Antibody Fv variants against a DUF7673 domain-containing protein

Target, a DUF7673 domain-containing protein from Gammaproteobacteria (residues unprefixed): MEIIINHRELAASTCIPESMKETLAVALQYCLKVAVSQDTSGARVVAQGLLSAYNGQRFQFNVSDLALLDAVLCENLLDVFRLRHLGREPHMLILNGGAVFEHLALVWGLEGQRGES

Starting Fv (heavy chain H: and light chain L:, each numbered sequentially): VH: QVQLVQSGAEVKKPGSSVKVSCKASGGTLRNHYVGWVRQAPGQGLEWVGSVLFFFGAPNYARKFQGRVTITADKSSNIAYMELTSLRFEDTAVYYCARTPDSDDDDLVISLYVAFAVWGQGTTVTVSS VL: QSALTQPPSASGSPGQSVTISCTGTYNDVGDIDDVSWYQQHAGKVPKLMIFETSKRPSGVPDRFSGSKSGNTASLTVSGLQAEDEADYYCSSLDWDEQTLVFGGGTKLTVL

Structure prediction before any mutation:
Amino acid sequence: MEIIINHRELAASTCIPESMKETLAVALQYCLKVAVSQDTSGARVVAQGLLSAYNGQRFQFNVSDLALLDAVLCENLLDVFRLRHLGREPHMLILNGGAVFEHLALVWGLEGQRGES
Amino acid sequence: QVQLVQSGAEVKKPGSSVKVSCKASGGTLRNHYVGWVRQAPGQGLEWVGSVLFFFGAPNYARKFQGRVTITADKSSNIAYMELTSLRFEDTAVYYCARTPDSDDDDLVISLYVAFAVWGQGTTVTVSS
Amino acid sequence: QSALTQPPSASGSPGQSVTISCTGTYNDVGDIDDVSWYQQHAGKVPKLMIFETSKRPSGVPDRFSGSKSGNTASLTVSGLQAEDEADYYCSSLDWDEQTLVFGGGTKLTVL
């Protein structure tokens, strides 16, 4: 699946170290791949995390659910959360990103959900 | 090899609408951006809009905002472009085009849009 | 918002090299984004010749090369052949508007 991610948008942030910009974009890609292509409980946790970073008023994330993720997936989701700390909305980094995130919300039925645990 | 097959030529009156289809055979649209590009007689290529097929939501050129709708039918592997309130200057060949193949179903990060596979084009003529 | 400017025509003799430019009209903070180049023979559909500024799809001869510097991308056709006579278009993504832009095209004539 091809998704076009704007790595250069990260370059405008004075808060993001140069060594991290590609890592954060790759983390976003990895989380999206899992959430779109898998139907596991880990994929549901990642989808909830992505959606909470997209719109925290519509989608909440239970931090305890990080314990359900293997180490690699958890590290990547934490990097997605780091984008929000650095002031970047993940959907603005993706060509057609709003549609991608609304699709995740529909497929997983997550509006109004709180988590797996 | 993947081919994009478009619906046939259309003759339309000003103020009407046209809907052009683009079906992939020998491959899929599911994992791709699908673009719509038009070319008026004697003119260059003009991007109309694109859709990320799996997710169904498009981007449109500002010039066409409000008059164009681009959609994706995942079950049939068909993309559509509908242009309303047709004008004489909408007379053109309308192409659909798809981004390159990648190694299977892996997610691909790109910084650019490239259209590697093109439909044969659909001539839309607006005349009274 | 962004426009891509190409010369309307270019020419060369067989065996020579020709370079076609593609220049962004203005960007307050950056260089031209990565470009794709398309070849279109008269009456035919466009063909992708270059993507990501300098990469060639499988089946495109290595005499087609691309580069960029500052706000200008370039397509170079070396060892010019009669079949290279066509229209050439550059294209780039405008990230601020999330839209795609084509240049106006360059008609390449082989003399």
């Amino acid at each position: 699946m091809e998704i076009i991610i704007n790595h250069r948008e990260l370059a405008a942030s004075t808060c993001i170290p140069e060594s991290m910009k590609e890592t954060l974009a790759v983390a976003l890609q990895y989380c999206l791949k899992v959430a779109v292509s898998q139907d596991t409980s880990g994929a549901r946790v990642v989808a909830q995390g992505l959606l909470s970073a997209y719109n925290g008023q519509r989608f909440q994330f239970n931090v305890s659910d990080l314990a359900l993720l293997d180490a690699v997936l958890c590290e990547n989701l934490l990097d997605v959360f780091r984008l929000r700390h650095l002031g970047r909305e993940p959907h603005m980094l993706i060509l057609n990103g709003g549609a991608v995130f609304e699709h995740l919300a529909l497929v997983w039925g997550l509006e109004g959900q709180r988590g797996e645990s | 090899q993947v081919q994009l097959v478009q619906s046939g030529a259309e003759v339309k009156k000003p103020g009407s609408s046209v809907k052009v289809s683009c079906k992939a055979s020998g491959g899929t649209l599911r994992n791709h951006y699908v673009g719509w590009v038009r070319q008026a007689p004697g003119q260059g290529l003009e991007w109309v809009g694109s859709v990320l097929f799996f997710f169904g939501a498009p981007n449109y050129a500002r010039k066409f905002q409000g008059r164009v709708t681009i959609t994706a039918d995942k079950s049939s592997n068909i993309a559509y472009m509908e242009l309303t309130s047709l004008r004489f200057e909408d007379t053109a060949v309308y192409y659909c085009a798809r981004t390159p193949d990648s190694d299977d179903d892996d997610l691909v990060i790109s910084l650019y849009v490239a259209f590697a596979v093109w439909g044969q084009g659909t001539t839309v003529t607006v005349s009274s | 918002q962004s426009a891509l400017t190409q010369p309307p025509s270019a020419s060369g003799s067989p065996g020579q090299s020709v370079t076609i430019s593609c220049t962004g009209t203005y960007n307050d903070v950056g260089d031209i984004d990565d470009v794709s180049w398309y070849q279109q023979h008269a009456g035919k559909v466009p063909k992708l010749m270059i993507f990501e500024t300098s990469k060639r799809p499988s089946g495109v001869p290595d005499r087609f090369s691309g580069s960029k510097s500052g706000n200008t991308a370039s397509l170079t056709v070396s060892g010019l052949q009669a079949e290279d006579e066509a229209d050439y278009y550059c294209s780039s993504l405008d990230w601020d508007e999330q839209t795609l832009v084509f240049g106006g095209g360059t008609k390449l004539t082989v003399l």

All structures and binding effects described here came from computation rather than measurement.

Variant 1. H:Y33W, H:F55Q, H:P58L and H:D106E together had a strongly negative predicted effect. No reliable binding pose emerged, and the starting Fv remained the working design. There, H:Tyr33 in CDR-H1 lay against Ile3, Ile4 and Leu95, while H:Phe55 in CDR-H2 covered Met1, Val36, Val100 and His103. Polar glutamine probably suited that largely hydrophobic patch poorly, though the other replacements may have contributed.

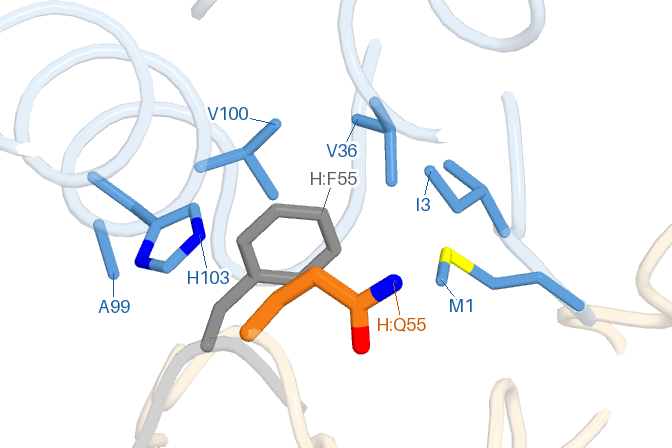
H:F55Q overlaid on the earlier pose near Met1, Val36, Val100 and His103, with the old side chain gray, the new one orange and target residues blue. These views use one predicted model apiece and draw its polar contacts as dashes; some don't hold up in repeat predictions, and the text doesn't count them.

Variant 2. With H:H32F and H:L52F, the predicted effect was strongly negative, and the pair was dropped. H:His32 had only grazed Glu2, and H:Leu52 had lightly touched Glu2, Leu95, Asn96 and Val100. Added bulk may have crowded the interface, but the variant gave no dependable pose to inspect.

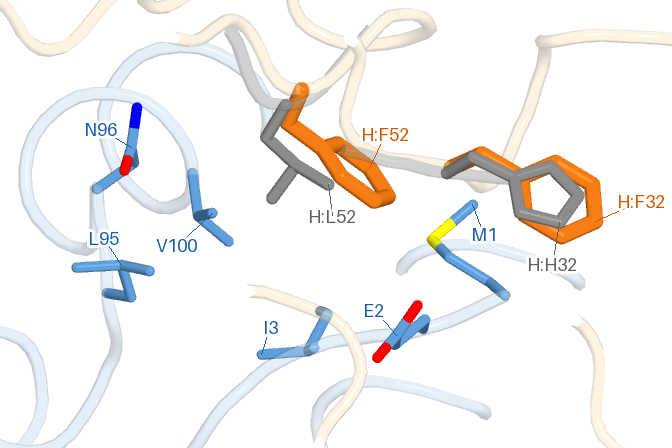
H:L52F and H:H32F overlaid on the earlier pose near Glu2, Leu95 and Val100.

Variant 3. H:F54I, H:S110R, H:L111N and H:V113I had a positive predicted effect and gave a new working design. In CDR-H3, H:Arg110 formed a salt bridge with Glu2 where serine had made a hydrogen bond, and added a backbone bond to Ile3. H:Ile113 reached Leu95 as well as Ile4, and H:Asn111 stayed against His7. The smaller H:Ile54 gave up most of the phenylalanine's contact with Met1, Val36 and His103. No single replacement could be credited.

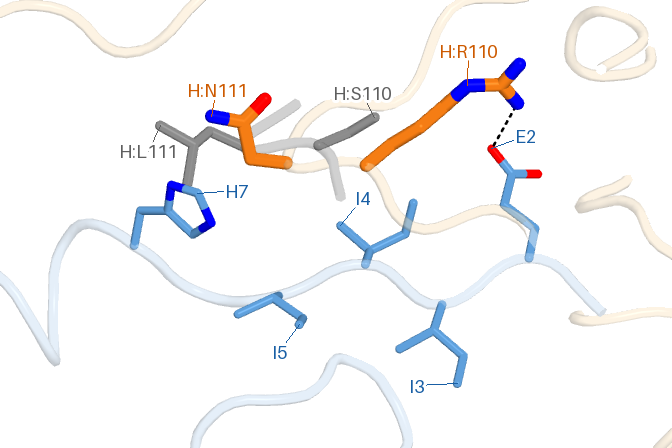
H:S110R and H:L111N beside Glu2, Ile3, Ile5 and His7.

Variant 4. The predicted effect of H:Y33A with H:F55S was strongly negative, so neither was kept. No credible pose was found. Removing both aromatic rings probably left too little side chain to cover Ile4 and Leu95 at one site and Met1, Val100 and His103 at the other.

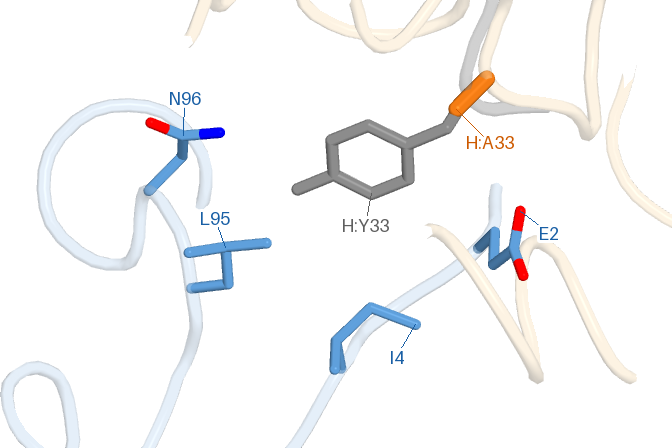
H:Y33A overlaid on the earlier pose near Glu2, Ile4 and Leu95.

Variant 5. H:H32N and H:Y33K also gave a strongly negative predicted effect and were discarded. The complex could not be modelled with confidence. Lysine might have paired with Glu2, but it also brought a charge to where tyrosine had rested on Ile4 and Leu95, a plausible cost.

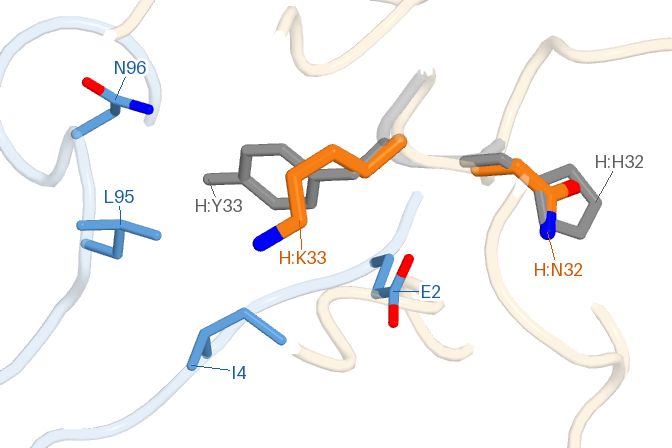
H:Y33K and H:H32N overlaid on the earlier pose near Glu2, Ile4 and Leu95.

Variant 6. For H:G56E and H:P58A in CDR-H2, the predicted effect was positive, and both entered the working design. Position 56 still had no stable target contact, and position 58 still only brushed Asn96. Elsewhere, H:Phe55 gained contact with Ala99 and H:Leu107 with Val36, while L:Asp31 lost a hydrogen bond to Arg8. Replacing glycine and proline changes the shapes a backbone can adopt, so the benefit may have been indirect.

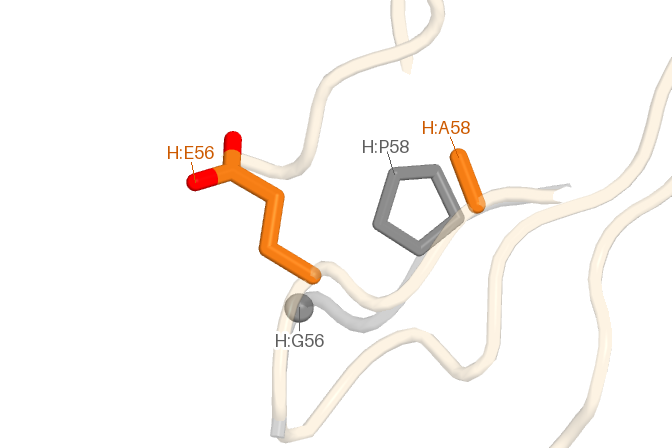
Close-up of H:P58A and H:G56E.

Variant 7. Combining H:A57L and H:L107I produced a strongly negative predicted effect, leaving the working design unchanged. Position 57 moved from Asn96 to Ala99, which H:Phe55 no longer touched. H:Ile107 kept Ile3, Lys33 and Val36 but lost Met1, and H:Tyr33 lost its hydrogen bond to the Leu95 backbone. Both replacements stayed hydrophobic, which suggested a problem of shape.

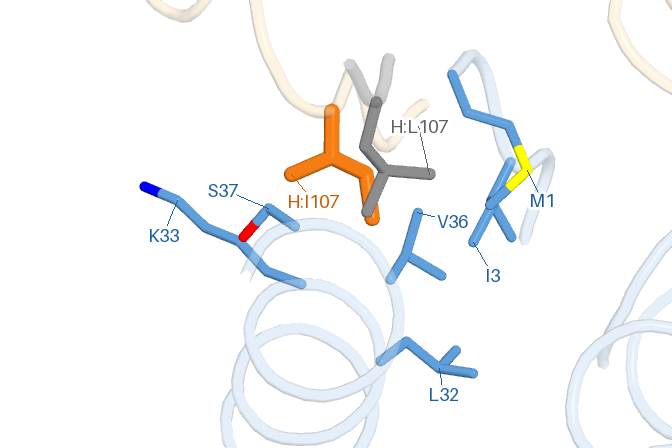
H:L107I among Met1, Ile3, Lys33 and Val36.

Variant 8. H:R110E alone had a positive predicted effect and was carried forward. The salt bridge to Glu2 disappeared, the glutamate only skimmed Ile4 and Ile5, and the pose shifted. H:Leu52 now packed against Glu2 and H:Ile54 against Met1 and Val36, while H:Phe55 settled among Ile3, Leu32, Val36, Val100, His103 and Leu104. This CDR-H2 packing apparently outweighed the lost salt bridge and several lost hydrogen bonds.

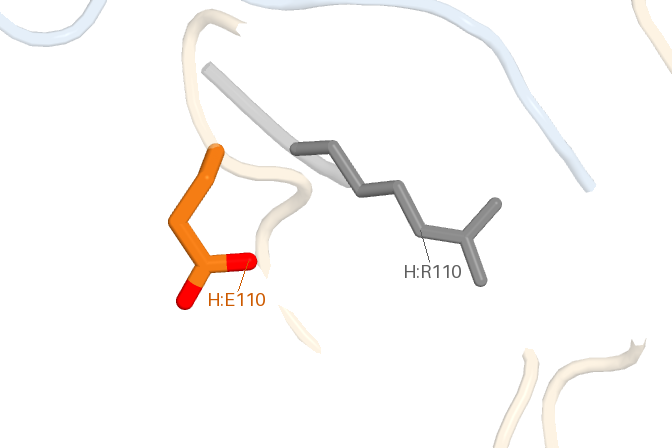
H:R110E, with the earlier binder overlaid on the new pose.

Variant 9. A strongly negative predicted effect followed H:A57R, H:A58R, H:T99N and H:I109V, and none was retained. The variant lacked a trustworthy pose. H:Ala57 had sat against Ala99 and Val100, and the H:Ala58 backbone had bonded to Asn96. Long, charged arginines probably fitted badly there, although the CDR-H3 replacements near Glu2 and Ile5 could also have mattered.

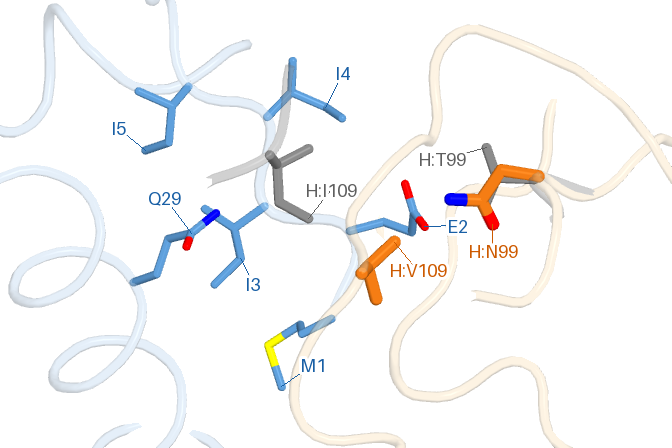
H:I109V and H:T99N overlaid on the earlier pose near Glu2, Ile5 and Gln29.

Variant 10. On its own, H:Y33G had a strongly negative predicted effect and was rejected. No convincing pose remained. Glycine offered no side chain to pack against Glu2, Ile4 and Leu95, and it may also have loosened CDR-H1.

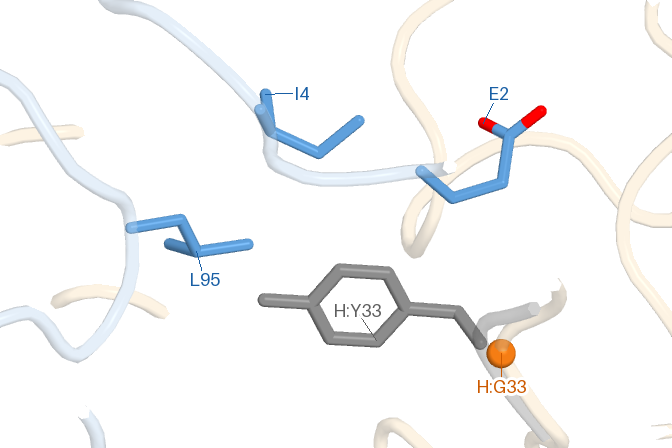
H:Y33G overlaid on the earlier pose near Glu2, Ile4 and Leu95.

Variant 11. The predicted effect was strongly negative for H:F55W with H:N111S, and the working design stood. Tryptophan kept the contact and backbone hydrogen bond with His103 but lost Ile3, Leu32, Val36, Val100 and Leu104, suggesting that it was too large for the phenylalanine's pocket. H:Ser111 rested on His7, and new contacts with Asn96 did not compensate.

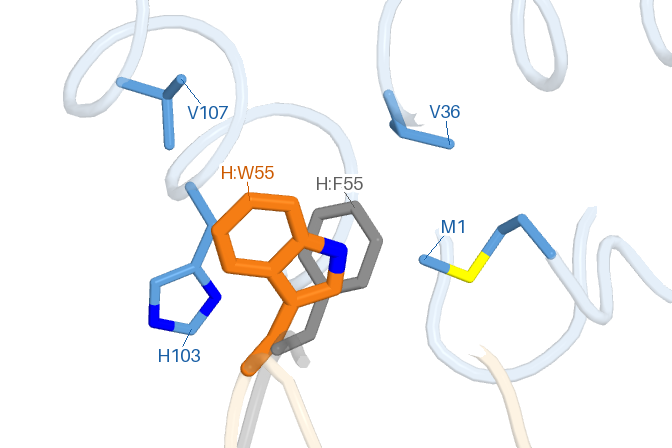
H:F55W near Met1, Val36 and His103, with the earlier binder overlaid on the new pose.

Variant 12. L:D33Q, in CDR-L1, had a negative predicted effect and was not adopted. Aspartate had formed a salt bridge with Arg8, which the neutral glutamine hardly reached. L:Asp96 paired with Arg8 instead, but apparently could not make up the loss.

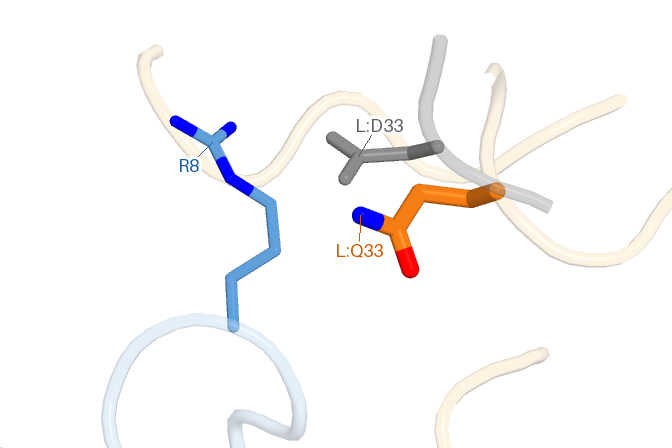
L:D33Q beside Arg8.

Variant 13. Together, H:E56T and L:D34W gave a strongly negative predicted effect and were set aside. No reliable pose was obtained. H:Glu56 had come to rest against His103, which a shorter threonine might not have reached. L:Asp34 had made no lasting target contact, so the contacts did not explain any cost of the tryptophan.

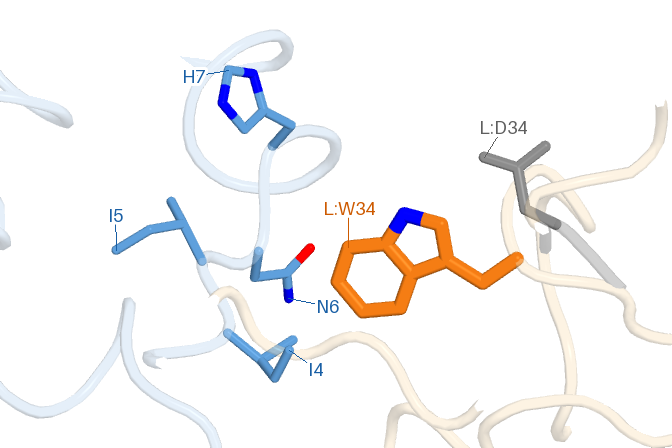
L:D34W overlaid on the earlier pose near Ile4, Ile5, Asn6 and His7.

Variant 14. H:F55L, H:E56Y, H:L107N and H:I113K were not kept, as their predicted effect was strongly negative. The pose was too uncertain to interpret. Leucine may have underfilled the H:Phe55 pocket, and lysine put a charge where H:Ile113 had met Ile4 and Leu95, but the replacements could not be judged separately.

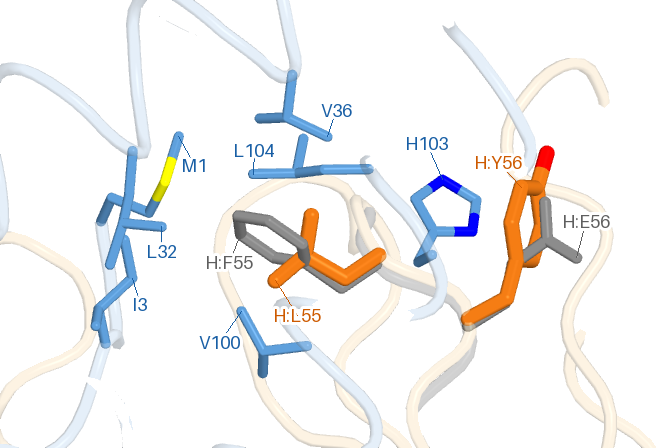
H:F55L and H:E56Y overlaid on the earlier pose near Leu32, Val36, Val100 and His103.

Variant 15. With H:H32Y and H:Y33I, the predicted effect was positive, and both joined the working design. H:Tyr32 only grazed Glu2, as histidine had. H:Ile33 kept the packing against Glu2 and Ile4 but lost Leu95. Position 33 therefore did not seem to need an aromatic ring, although the contacts left the gain unexplained.

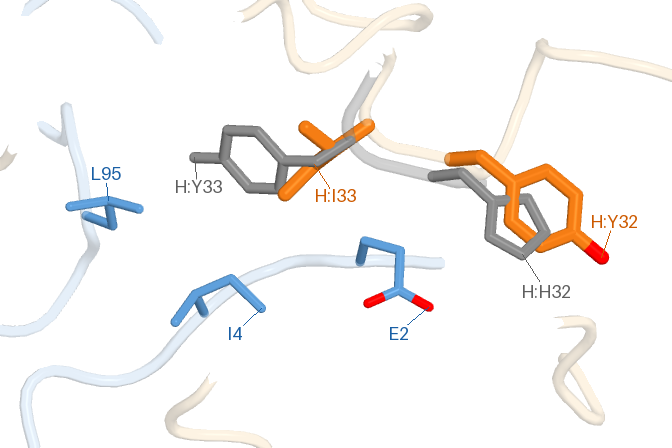
H:Y33I and H:H32Y near Glu2, Ile4 and Leu95.

Variant 16. The set H:L52I, H:E56G, H:P100R and H:A116G had a strongly negative predicted effect and was dropped. H:Ile52 touched Glu2 more lightly than leucine had, H:Gly56 lost His103, and H:Phe55 withdrew from Leu32 and Leu104. Neither H:Arg100 nor H:Gly116 held a target contact. Looser CDR-H2 packing was a likely contributor.

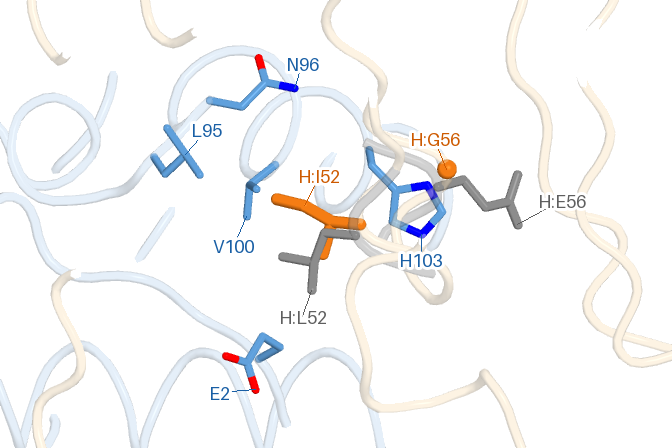
H:L52I and H:E56G near Glu2, Val100 and His103.

Variant 17. For H:E110R with L:D34Y, the predicted effect was strongly negative, and the working design was retained. Arginine restored the Glu2 salt bridge and removed a like-charge pairing, while L:Tyr34 made no steady target contact. However, the pose shifted, with H:Leu52 leaving Glu2 and H:Ile54 leaving Met1 and Val36. This mirrored variant 8 and again suggested that the packing mattered more, though the tyrosine may have played a part.

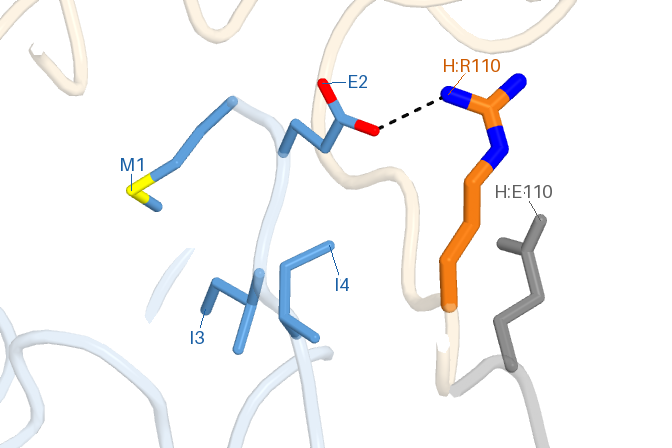
H:E110R near Met1, Glu2, Ile3 and Ile4.

The best design was variant 15, which had a confidently modelled interface and a strongly positive predicted effect relative to the start. It carried H:H32Y, H:Y33I, H:F54I, H:G56E, H:P58A, H:S110E, H:L111N and H:V113I.

Final sequence: VH: QVQLVQSGAEVKKPGSSVKVSCKASGGTLRNYIVGWVRQAPGQGLEWVGSVLFIFEAANYARKFQGRVTITADKSSNIAYMELTSLRFEDTAVYYCARTPDSDDDDLVIENYIAFAVWGQGTTVTVSS VL: QSALTQPPSASGSPGQSVTISCTGTYNDVGDIDDVSWYQQHAGKVPKLMIFETSKRPSGVPDRFSGSKSGNTASLTVSGLQAEDEADYYCSSLDWDEQTLVFGGGTKLTVL

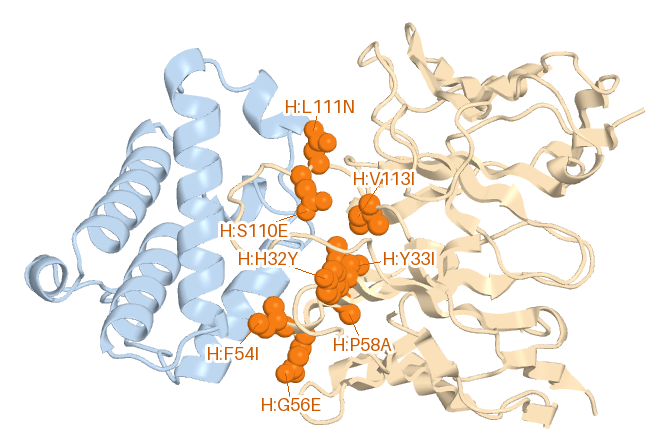
The final complex, with the target pale blue, the binder pale orange and side chains that differ from the start as orange spheres.

Against this target, the predictions favored hydrophobic side chains of the right size at two sites. One was the pocket lined by Ile3, Leu32, Val36, Val100, His103 and Leu104, filled by H:Phe55 and flanked by H:Ile54, H:Glu56 and the small H:Ala57. Every variant that replaced this phenylalanine fared much worse, though each carried other replacements too. The second was the surface around Ile4 and Leu95, covered by H:Ile33, H:Ile113 and L:Trp95. Isoleucine or tyrosine served at H:33, whereas variants with tiny, charged or bulkier residues there lost a reliable pose.

Among polar contacts, the predictions favored an acidic residue at L:33 facing Arg8, and the best design kept backbone hydrogen bonds to Glu2, Ile5 and Asn96. They did not favor pursuing a Glu2 salt bridge from H:110 at the expense of CDR-H2 packing. Glutamate did better there than arginine despite the nearby like charge, apparently because of the pose it allowed.